# Redesigning a nanobody against a PepSY-like domain

The target was a beta-lactamase-inhibitor-like, PepSY-like domain-containing protein from Prevotellaceae, and the binder was a 115-residue nanobody.

Target sequence, possibly one domain of the protein: MKKIVLSIGLITLASYSFAQENRPFKGYYENEEYKVYLKFNFYDNNLTVPGQEIFGKLPGFLGDKLDGRKWLISDAKIINNKEADVSMINDVGSEDLKAKIQLLNDSTLRLKQVEGSVLKIARSGKWVRIPKILEFRPHK

Starting nanobody: QVQLQESGGGLVQAGGSLRLSCAVSGISVSSSALYWYRQAPGKQRELVAIILATGFIAYADSAKGRFTISRDNTKNTVYLQMDNLKPEDTAVYYCNAKIDFGDYWGQGTQVTVSS

Co-folded model of the target and the binder:
């Protein structure tokens, strides 16, 4: 509403400018229980996946602190400032899924698997399934 | 029981072409990520091309525009068509398949490009 800008000119202009520069779907988040992490930038789609560099730059990926396997984010669509839809494929391309990334507050990201294969990670030569809903905190 | 067997290497003059084949048994090429690597004398093995199970393809910069990876699911075979070959392409070329926790290699085929 331009009325807000007109009534308190400088402050409303600064608030409007700040909102345009806010990029919530660029980040690095971790989950301690499963030792996995998410790196992403859905604005520039500029992430190079370690060990999968031949695929060039992607919107992001899910990595694992205990294993070299990756899930690639092949497509991302920002729905609003709190939610994005993503497509993910595993590092051999044999499984894929759709998920939502939800920014619940400044310290909590939720990854919600909604369709397709089950997200899983390797542990000592066996698959471990990632819960359908898993929460992540910002990397420090 | 999983076996990968490369063929099609040899001696070729610069500017020439070769087609490498990788016959696969024990697993399906349609369910695997298939890789071509190469290793020149005294150098580290380098990834040249990949075809994922879904058919998604990527190339190393050194191969783009000159090399083409493809597969034939009915023959369970993966190919590397190499065109406009250069002396720096001289290497042993290896086929590699990754599926689940398996990582399988062929014996390699020598490609030698003379100037």
């Amino acid at each position: 509403m331009k009325k807000i800008v007109l009534s308190i000119g400088l402050i409303t202009l600064a608030s409007y400018s700040f909102a345009q520069e806010n990029r919530p779907f660029k980040g690095y988040y971790e989950n301690e229980e499963y030792k996995v992490y998410l790196k992403f930038n859905f604005y520039d789609n500029n992430l190079t996946v370690p060990g999968q560099e031949i695929f060039g730059k992607l919107p992001g990926f899910l990595g694992d602190k205990l294993d070299g396997r990756k899930w690639l984010i092949s497509d991302a669509k920002i729905i609003n400032n709190k939610e994005a839809d993503v497509s993910m494929i595993n590092d051999v391309g044999s499984e894929d899924l759709k998920a939502k990334i939800q920014l619940l507050n400044d310290s909590t990201l939720r990854l919600k698997q909604v369709e397709g294969s089950v997200l899983k990670i390797a542990r000592s030569g066996k698959w471990v399934r990632i819960p359908k809903i898993l929460e992540f905190r910002p990397h420090k | 029981q999983v076996q990968l067997q490369e063929s099609g290497g040899g001696l070729v003059q610069a500017g020439g072409s070769l087609r490498l084949s990788c016959a696969v048994s024990g697993i399906s090429v349609s369910s695997s990520a298939l890789y071509w690597y190469r290793q020149a004398p005294g150098k580290q093995r380098e990834l040249v091309a990949i075809i994922l199970a879904t058919g998604f393809i990527a190339y190393a910069d050194s191969a783009k525009g000159r090399f083409t990876i493809s597969r034939d699911n009915t023959k369970n075979t993966v190919y590397l068509q190499m065109d406009n070959l250069k002396p720096e392409d001289t290497a042993v070329y290896y086929c590699n398949a990754k599926i689940d926790f398996g990582d399988y290699w062929g014996q390699g085929t020598q490609v030698t490009v003379s100037s």

The site combined helical I54 and F55, a loop spanning D91 to S94, and a patch formed by R69, A122, G125, K126 and W127. The nanobody's CDR2 covered the helix and loop, with help from framework L47 and CDR1's A33, while CDR3 reached the patch. Numbering runs sequentially along each chain and follows no antibody scheme.

Every structure and outcome here came from computation, not from the lab. A script chose the changes, applying each set to the best design so far, called the parent.

## A33I and F101Y

The A33I/F101Y variant's affinity was estimated to be lower than the parent's. Binder A33 had rested against target V92, and F101 against target A122, G125, K126 and W127. Extra bulk at either spot may have been hard to accommodate, but the variant could not be placed reliably enough to tell.

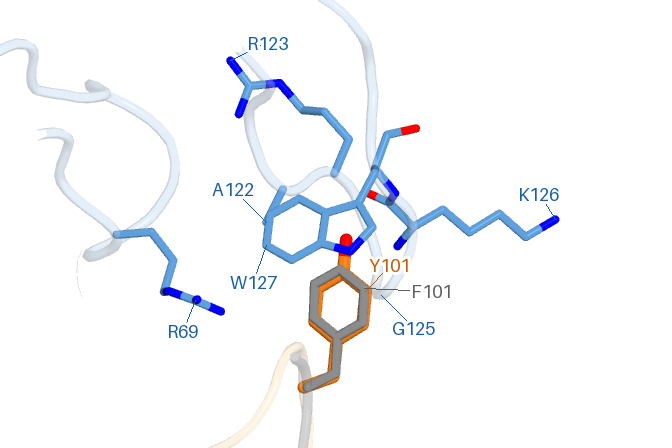
F101Y overlaid on the parent's pose near target A122, K126 and W127, with the old side chain gray, the new one orange and target residues blue. Dashes in these pictures mark polar contacts in a single prediction; the text follows the consensus of the predictions, so the two can differ.

## L52T, A53L, D100F and F101N

Together, L52T, A53L, D100F and F101N were expected to weaken the complex. Binder L52 had bridged target F55, V92 and G93, while A53 and D100 had made backbone hydrogen bonds to target V92 and R69, respectively. The new binding geometry was uncertain, though losing hydrophobic surface at 52 and 101 was a plausible cost.

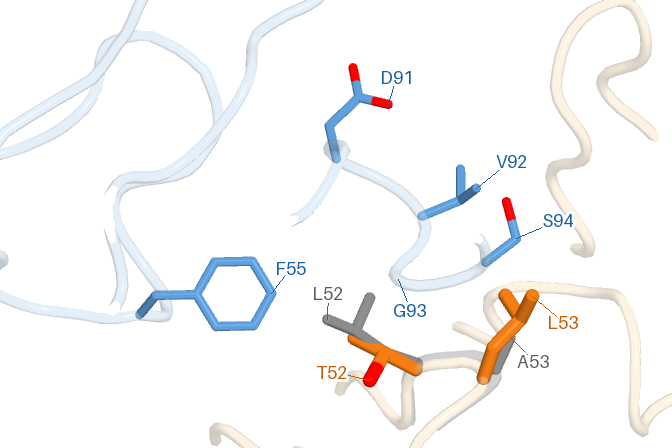
L52T and A53L overlaid on the parent's pose, with target F55 and D91 to S94.

## I50R and F56V

Next to the parent, the I50R/F56V variant was predicted to bind worse. Binder I50 had leaned on target I54 and F55, and binder F56 on F55 as well. No dependable arrangement emerged. Arginine's charge probably suited this oily patch poorly, and valine may have been too short.

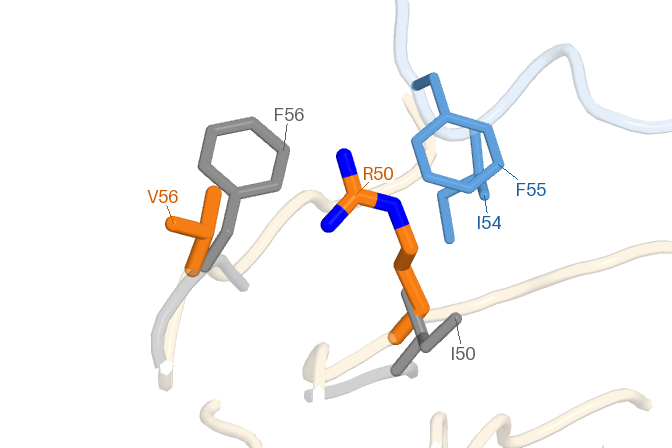
I50R and F56V beside target I54 and F55.

## I50L and D100N

Estimated affinity fell with I50L and D100N, and the nanobody's position became uncertain. Leucine moved a branch point in the side chain facing target I54 and F55, while asparagine removed a negative charge near target R69. Both changes were conservative, and either could have been responsible.

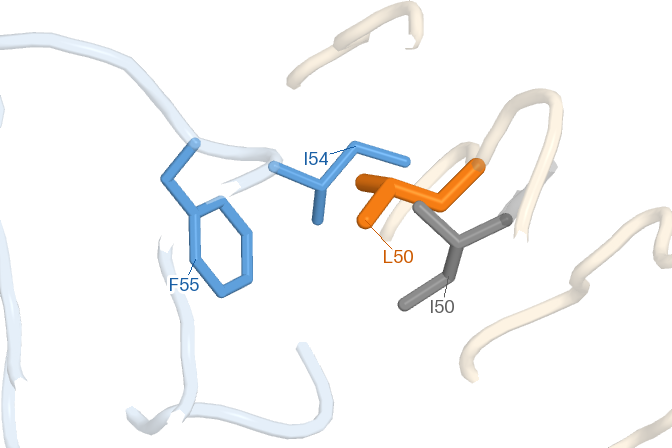
I50L beside target I54 and F55.

## A53T and D100G

A53T with D100G was expected to loosen the complex. Both original residues had hydrogen-bonded through their backbones, to target V92 and R69. Branched threonine and flexible glycine favor different backbone shapes and might have disturbed those bonds, although the modelled complex was too doubtful to show it.

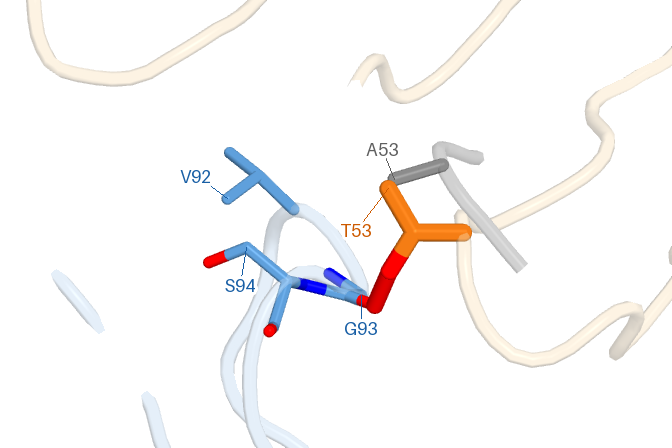
A53T near target V92, G93 and S94.

## S31R, A33E, Y35F and F101Y

Compared with the parent, the variant carrying S31R, A33E, Y35F and F101Y was predicted to bind less well. Binder S31 and Y35 had only grazed target S94 and D91. The new contacts were unresolved, but a charged glutamate at 33, beside hydrophobic target V92, was one suspect.

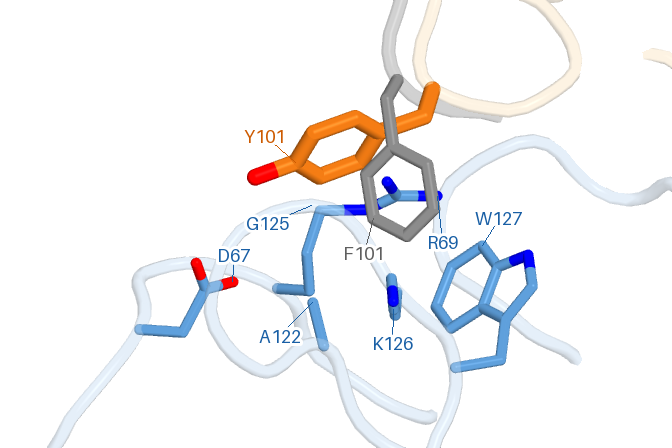
F101Y overlaid on the parent's pose, with target R69, A122, K126 and W127.

## K98E and G102D

The estimated affinity of the K98E/G102D variant was below the parent's. Binder K98 had brushed target V92, and G102 had made no lasting contact. Such sparse contacts did not explain the loss, and the more acidic variant had no clear placement.

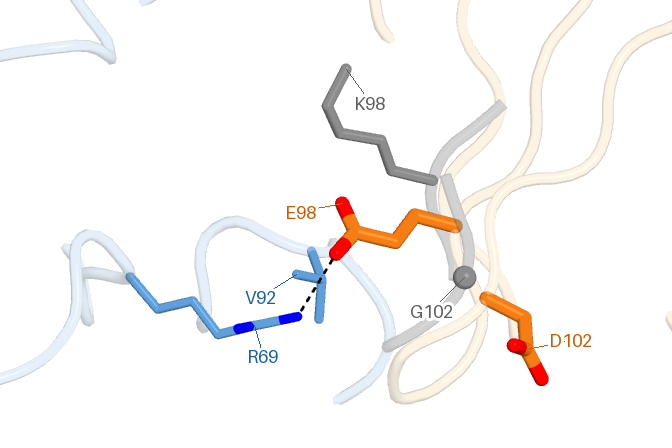
K98E and G102D with target R69 and V92.

## S31T, L52H, A53Q and D100E

Combining S31T, L52H, A53Q and D100E was expected to weaken binding. Binder L52 and A53 had lain along target V92 to S94, and both became more polar. That may have spoiled the fit, but no trustworthy structure was available to separate it from the other changes.

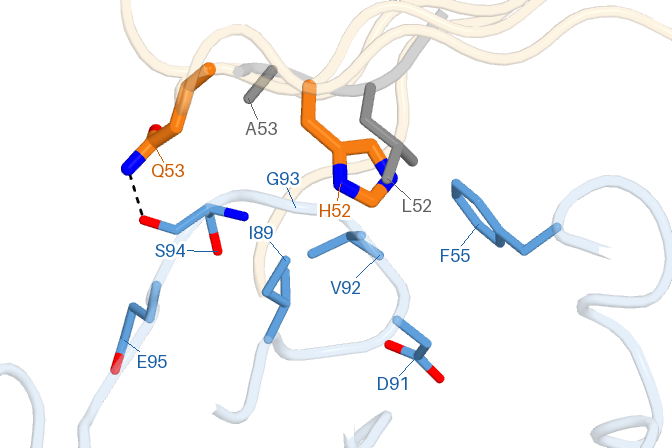
L52H and A53Q near target F55, V92, G93 and S94.

## S32A and I57T

Next to the parent, the S32A/I57T variant was predicted to bind better. Neither original residue had touched the target consistently. Afterward, binder A32 lightly brushed target V92, while T57 still had no steady partner. So little contact hardly explained the gain, which might have come through loop shape. This variant became the parent.

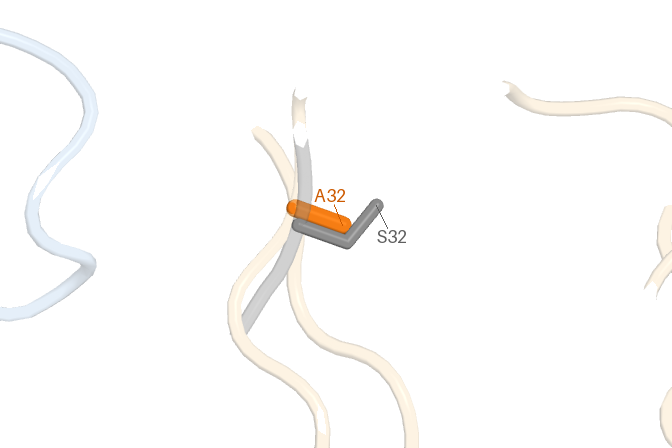
S32A, with no target residue close enough to be drawn.

## A33M, Y35D, L52G and K98Q

With A33M, Y35D, L52G and K98Q, affinity was estimated to be far lower than the new parent's. All four positions had bordered target D91 to G93, and the variant found no convincing fit. Glycine removed the side chain linking that loop to target F55, while methionine may have crowded target V92.

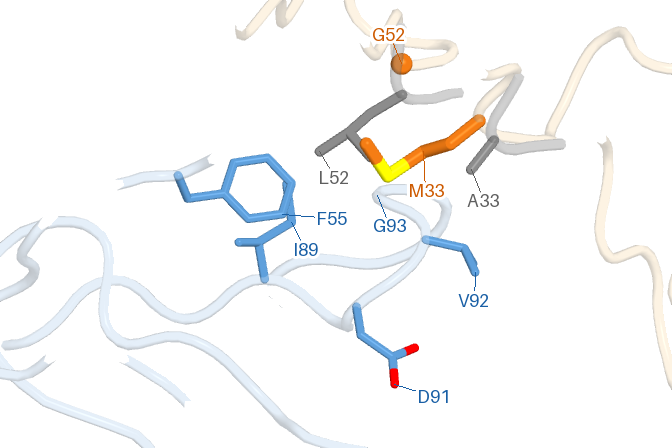
A33M and L52G overlaid on the parent's pose, with target F55, V92 and G93.

## A32F, A33F, L52Y and A53Y

A32F, A33F, L52Y and A53Y were expected to weaken the complex greatly. Three alanines and a leucine, all previously touching target V92, became aromatic residues. Where the rings would sit was unclear, but their bulk probably kept the two backbones from approaching closely.

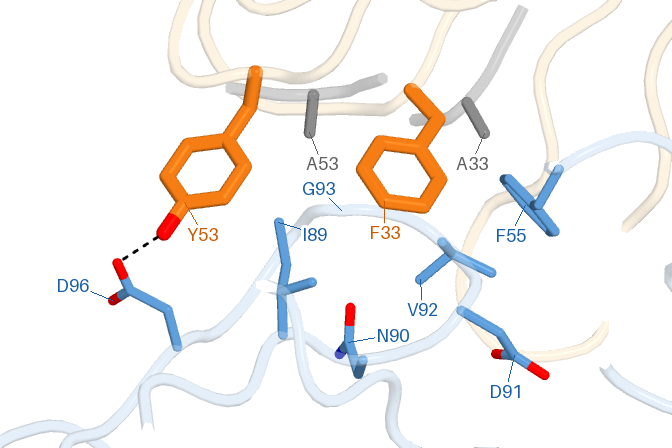
A33F and A53Y near target F55, D91, V92 and G93.

## A58D and Y59I

The A58D/Y59I variant was predicted to bind far worse than the parent. Binder A58 had nestled against target I54 and F55, with Y59 just reaching I54. The variant's orientation was unreliable, but the cost of burying aspartate against hydrophobic side chains offered a likely explanation.

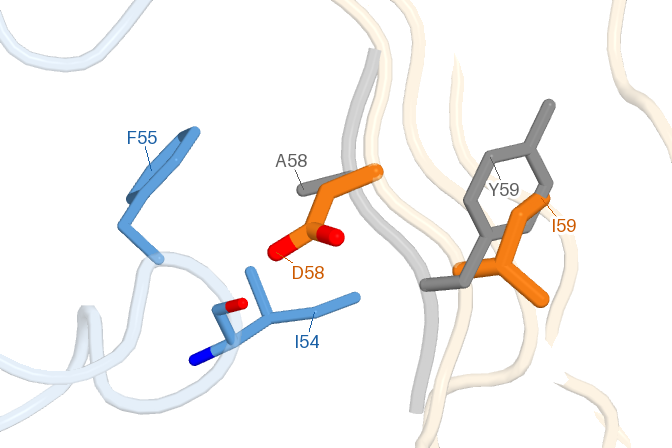
A58D and Y59I overlaid on the parent's pose, with target I54 and F55.

## L52S and K98R

Estimated affinity dropped sharply with L52S and K98R, and no well-defined complex emerged. Arginine preserved the charge at a position that had only skimmed target V92. Serine seemed the likelier cause, being too small and polar to replace leucine against target F55, V92 and G93.

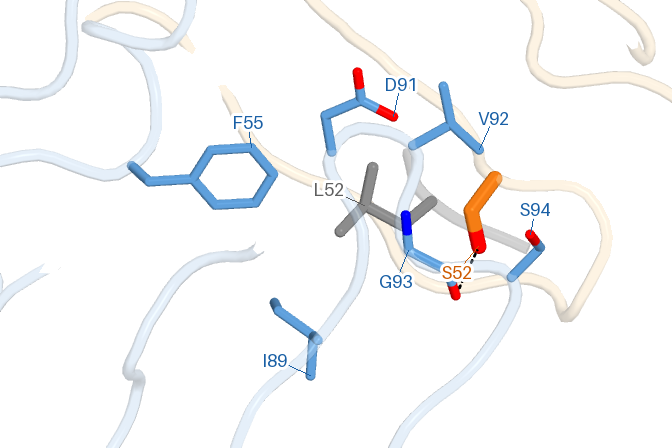
L52S near target F55, V92 and G93.

## T54V, F56L, Y59F and K98R

Together, T54V, F56L, Y59F and K98R were expected to strengthen the complex. In this parent, binder T54 made a backbone hydrogen bond to target G93, and valine kept it. Binder L56 took over the contact with target F55, while F59 and R98 remained at the fringes of target I54 and V92.

The unchanged contacts singled out no cause. However, K98R was tolerated here, which added to the suspicion that L52S had driven the previous loss. All four changes were carried forward.

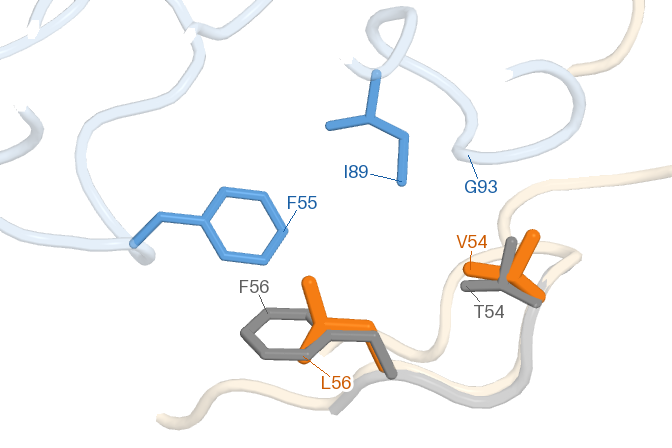
T54V and F56L with target F55, I89 and G93.

## V54N and F59Y

Against that parent, the V54N/F59Y variant was predicted to bind better. Binder N54 retained the backbone bond to target G93 and also settled against that residue, while the restored Y59 still only grazed target I54. Asparagine often suits tight turns and may have allowed a closer fit, though neither change was tested alone. This variant became the parent.

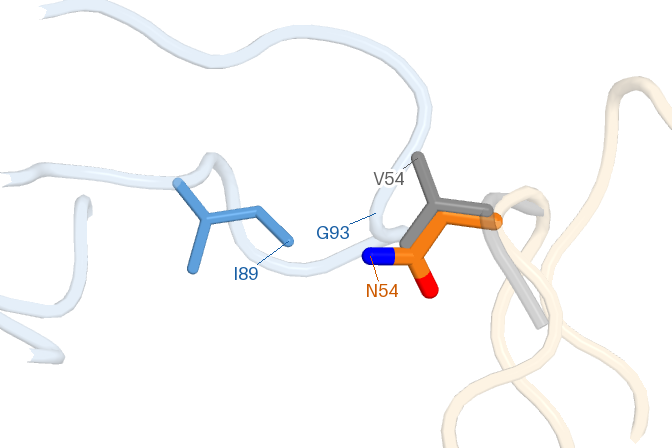
V54N near target I89 and G93.

## A32S and A33S

The A32S/A33S variant's affinity was estimated to be far below the parent's. Both binder positions kept their contact with target V92, and S33 even added a hydrogen bond to its backbone, so the contacts alone did not explain the drop. Perhaps that bond failed to repay the cost of stripping water from the hydroxyls.

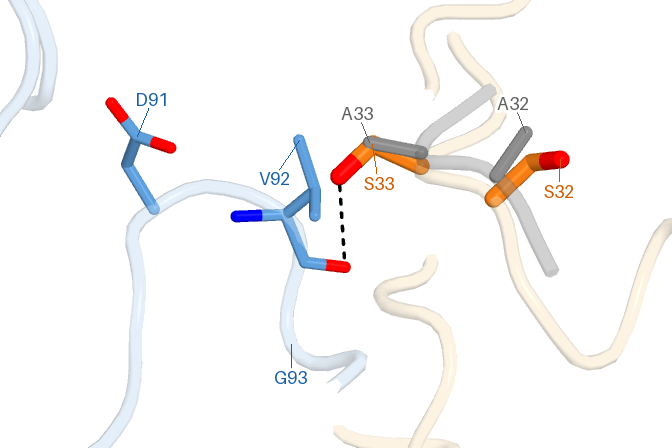
A32S and A33S near target D91, V92 and G93.

## A33V, Y35R, Y59L and F101L

A33V, Y35R, Y59L and F101L were expected to weaken the complex severely. Each position kept its target neighbors, and binder R98 gained firmer contact with target V92, but binder D100 lost its backbone hydrogen bond to target R69. Replacing the adjacent F101 ring may have shifted CDR3, although the other changes could also have contributed.

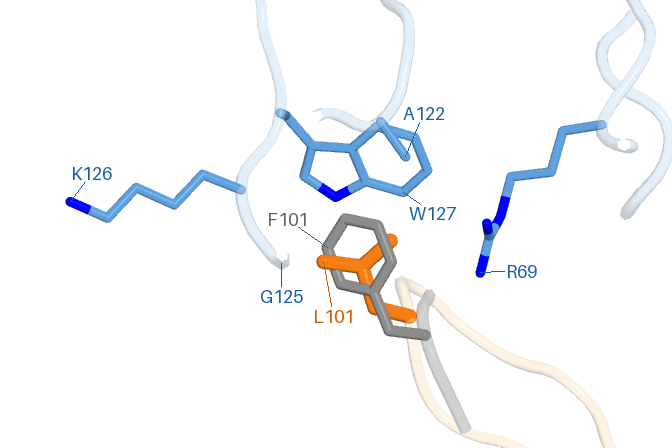
F101L among target R69, A122, G125, K126 and W127.

## The resulting design

The best design was the V54N/F59Y variant, which differed from the start by S32A, T54N, F56L, I57T and K98R. It was predicted to bind far better than the starting nanobody. Its confidently modelled interface also included a hydrogen bond from binder D100 to target W127.

Final sequence: QVQLQESGGGLVQAGGSLRLSCAVSGISVSSAALYWYRQAPGKQRELVAIILANGLTAYADSAKGRFTISRDNTKNTVYLQMDNLKPEDTAVYYCNARIDFGDYWGQGTQVTVSS

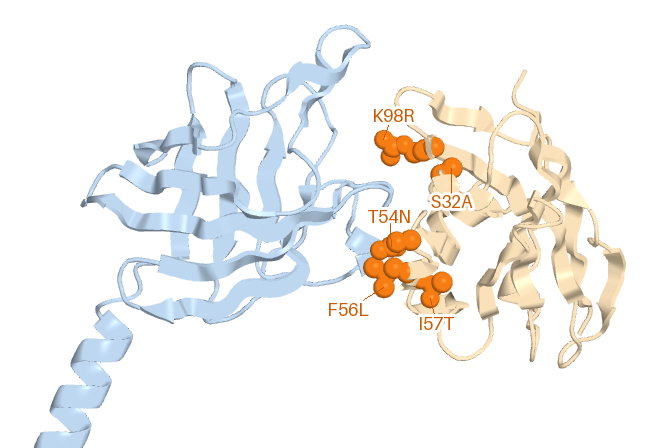
The final complex, with the target pale blue, the binder pale orange and side chains that differ from the start as orange spheres.

## What this target wants

Every variant combined changes, so preferences at single positions remain inferences. Against target I54 and F55, the predictions favored a hydrophobic surface made of binder L47, I50, L52, L56 and a small A58. L52 also reached the target loop, and every variant that replaced it fared worse.

Along target V92 and G93, they favored a close approach: alanines at binder 32, 33 and 53, asparagine at 54, and backbone hydrogen bonds from 53 and 54. At the remaining patch, they favored keeping binder D100 beside target R69 and W127, and the F101 ring against target A122 and G125 to W127.

The predictions argued against charge at binder 50 or 58, bulk at 33 or 53, and a small or polar residue at 52. They also disfavored polar replacements at 33, even one that added a hydrogen bond.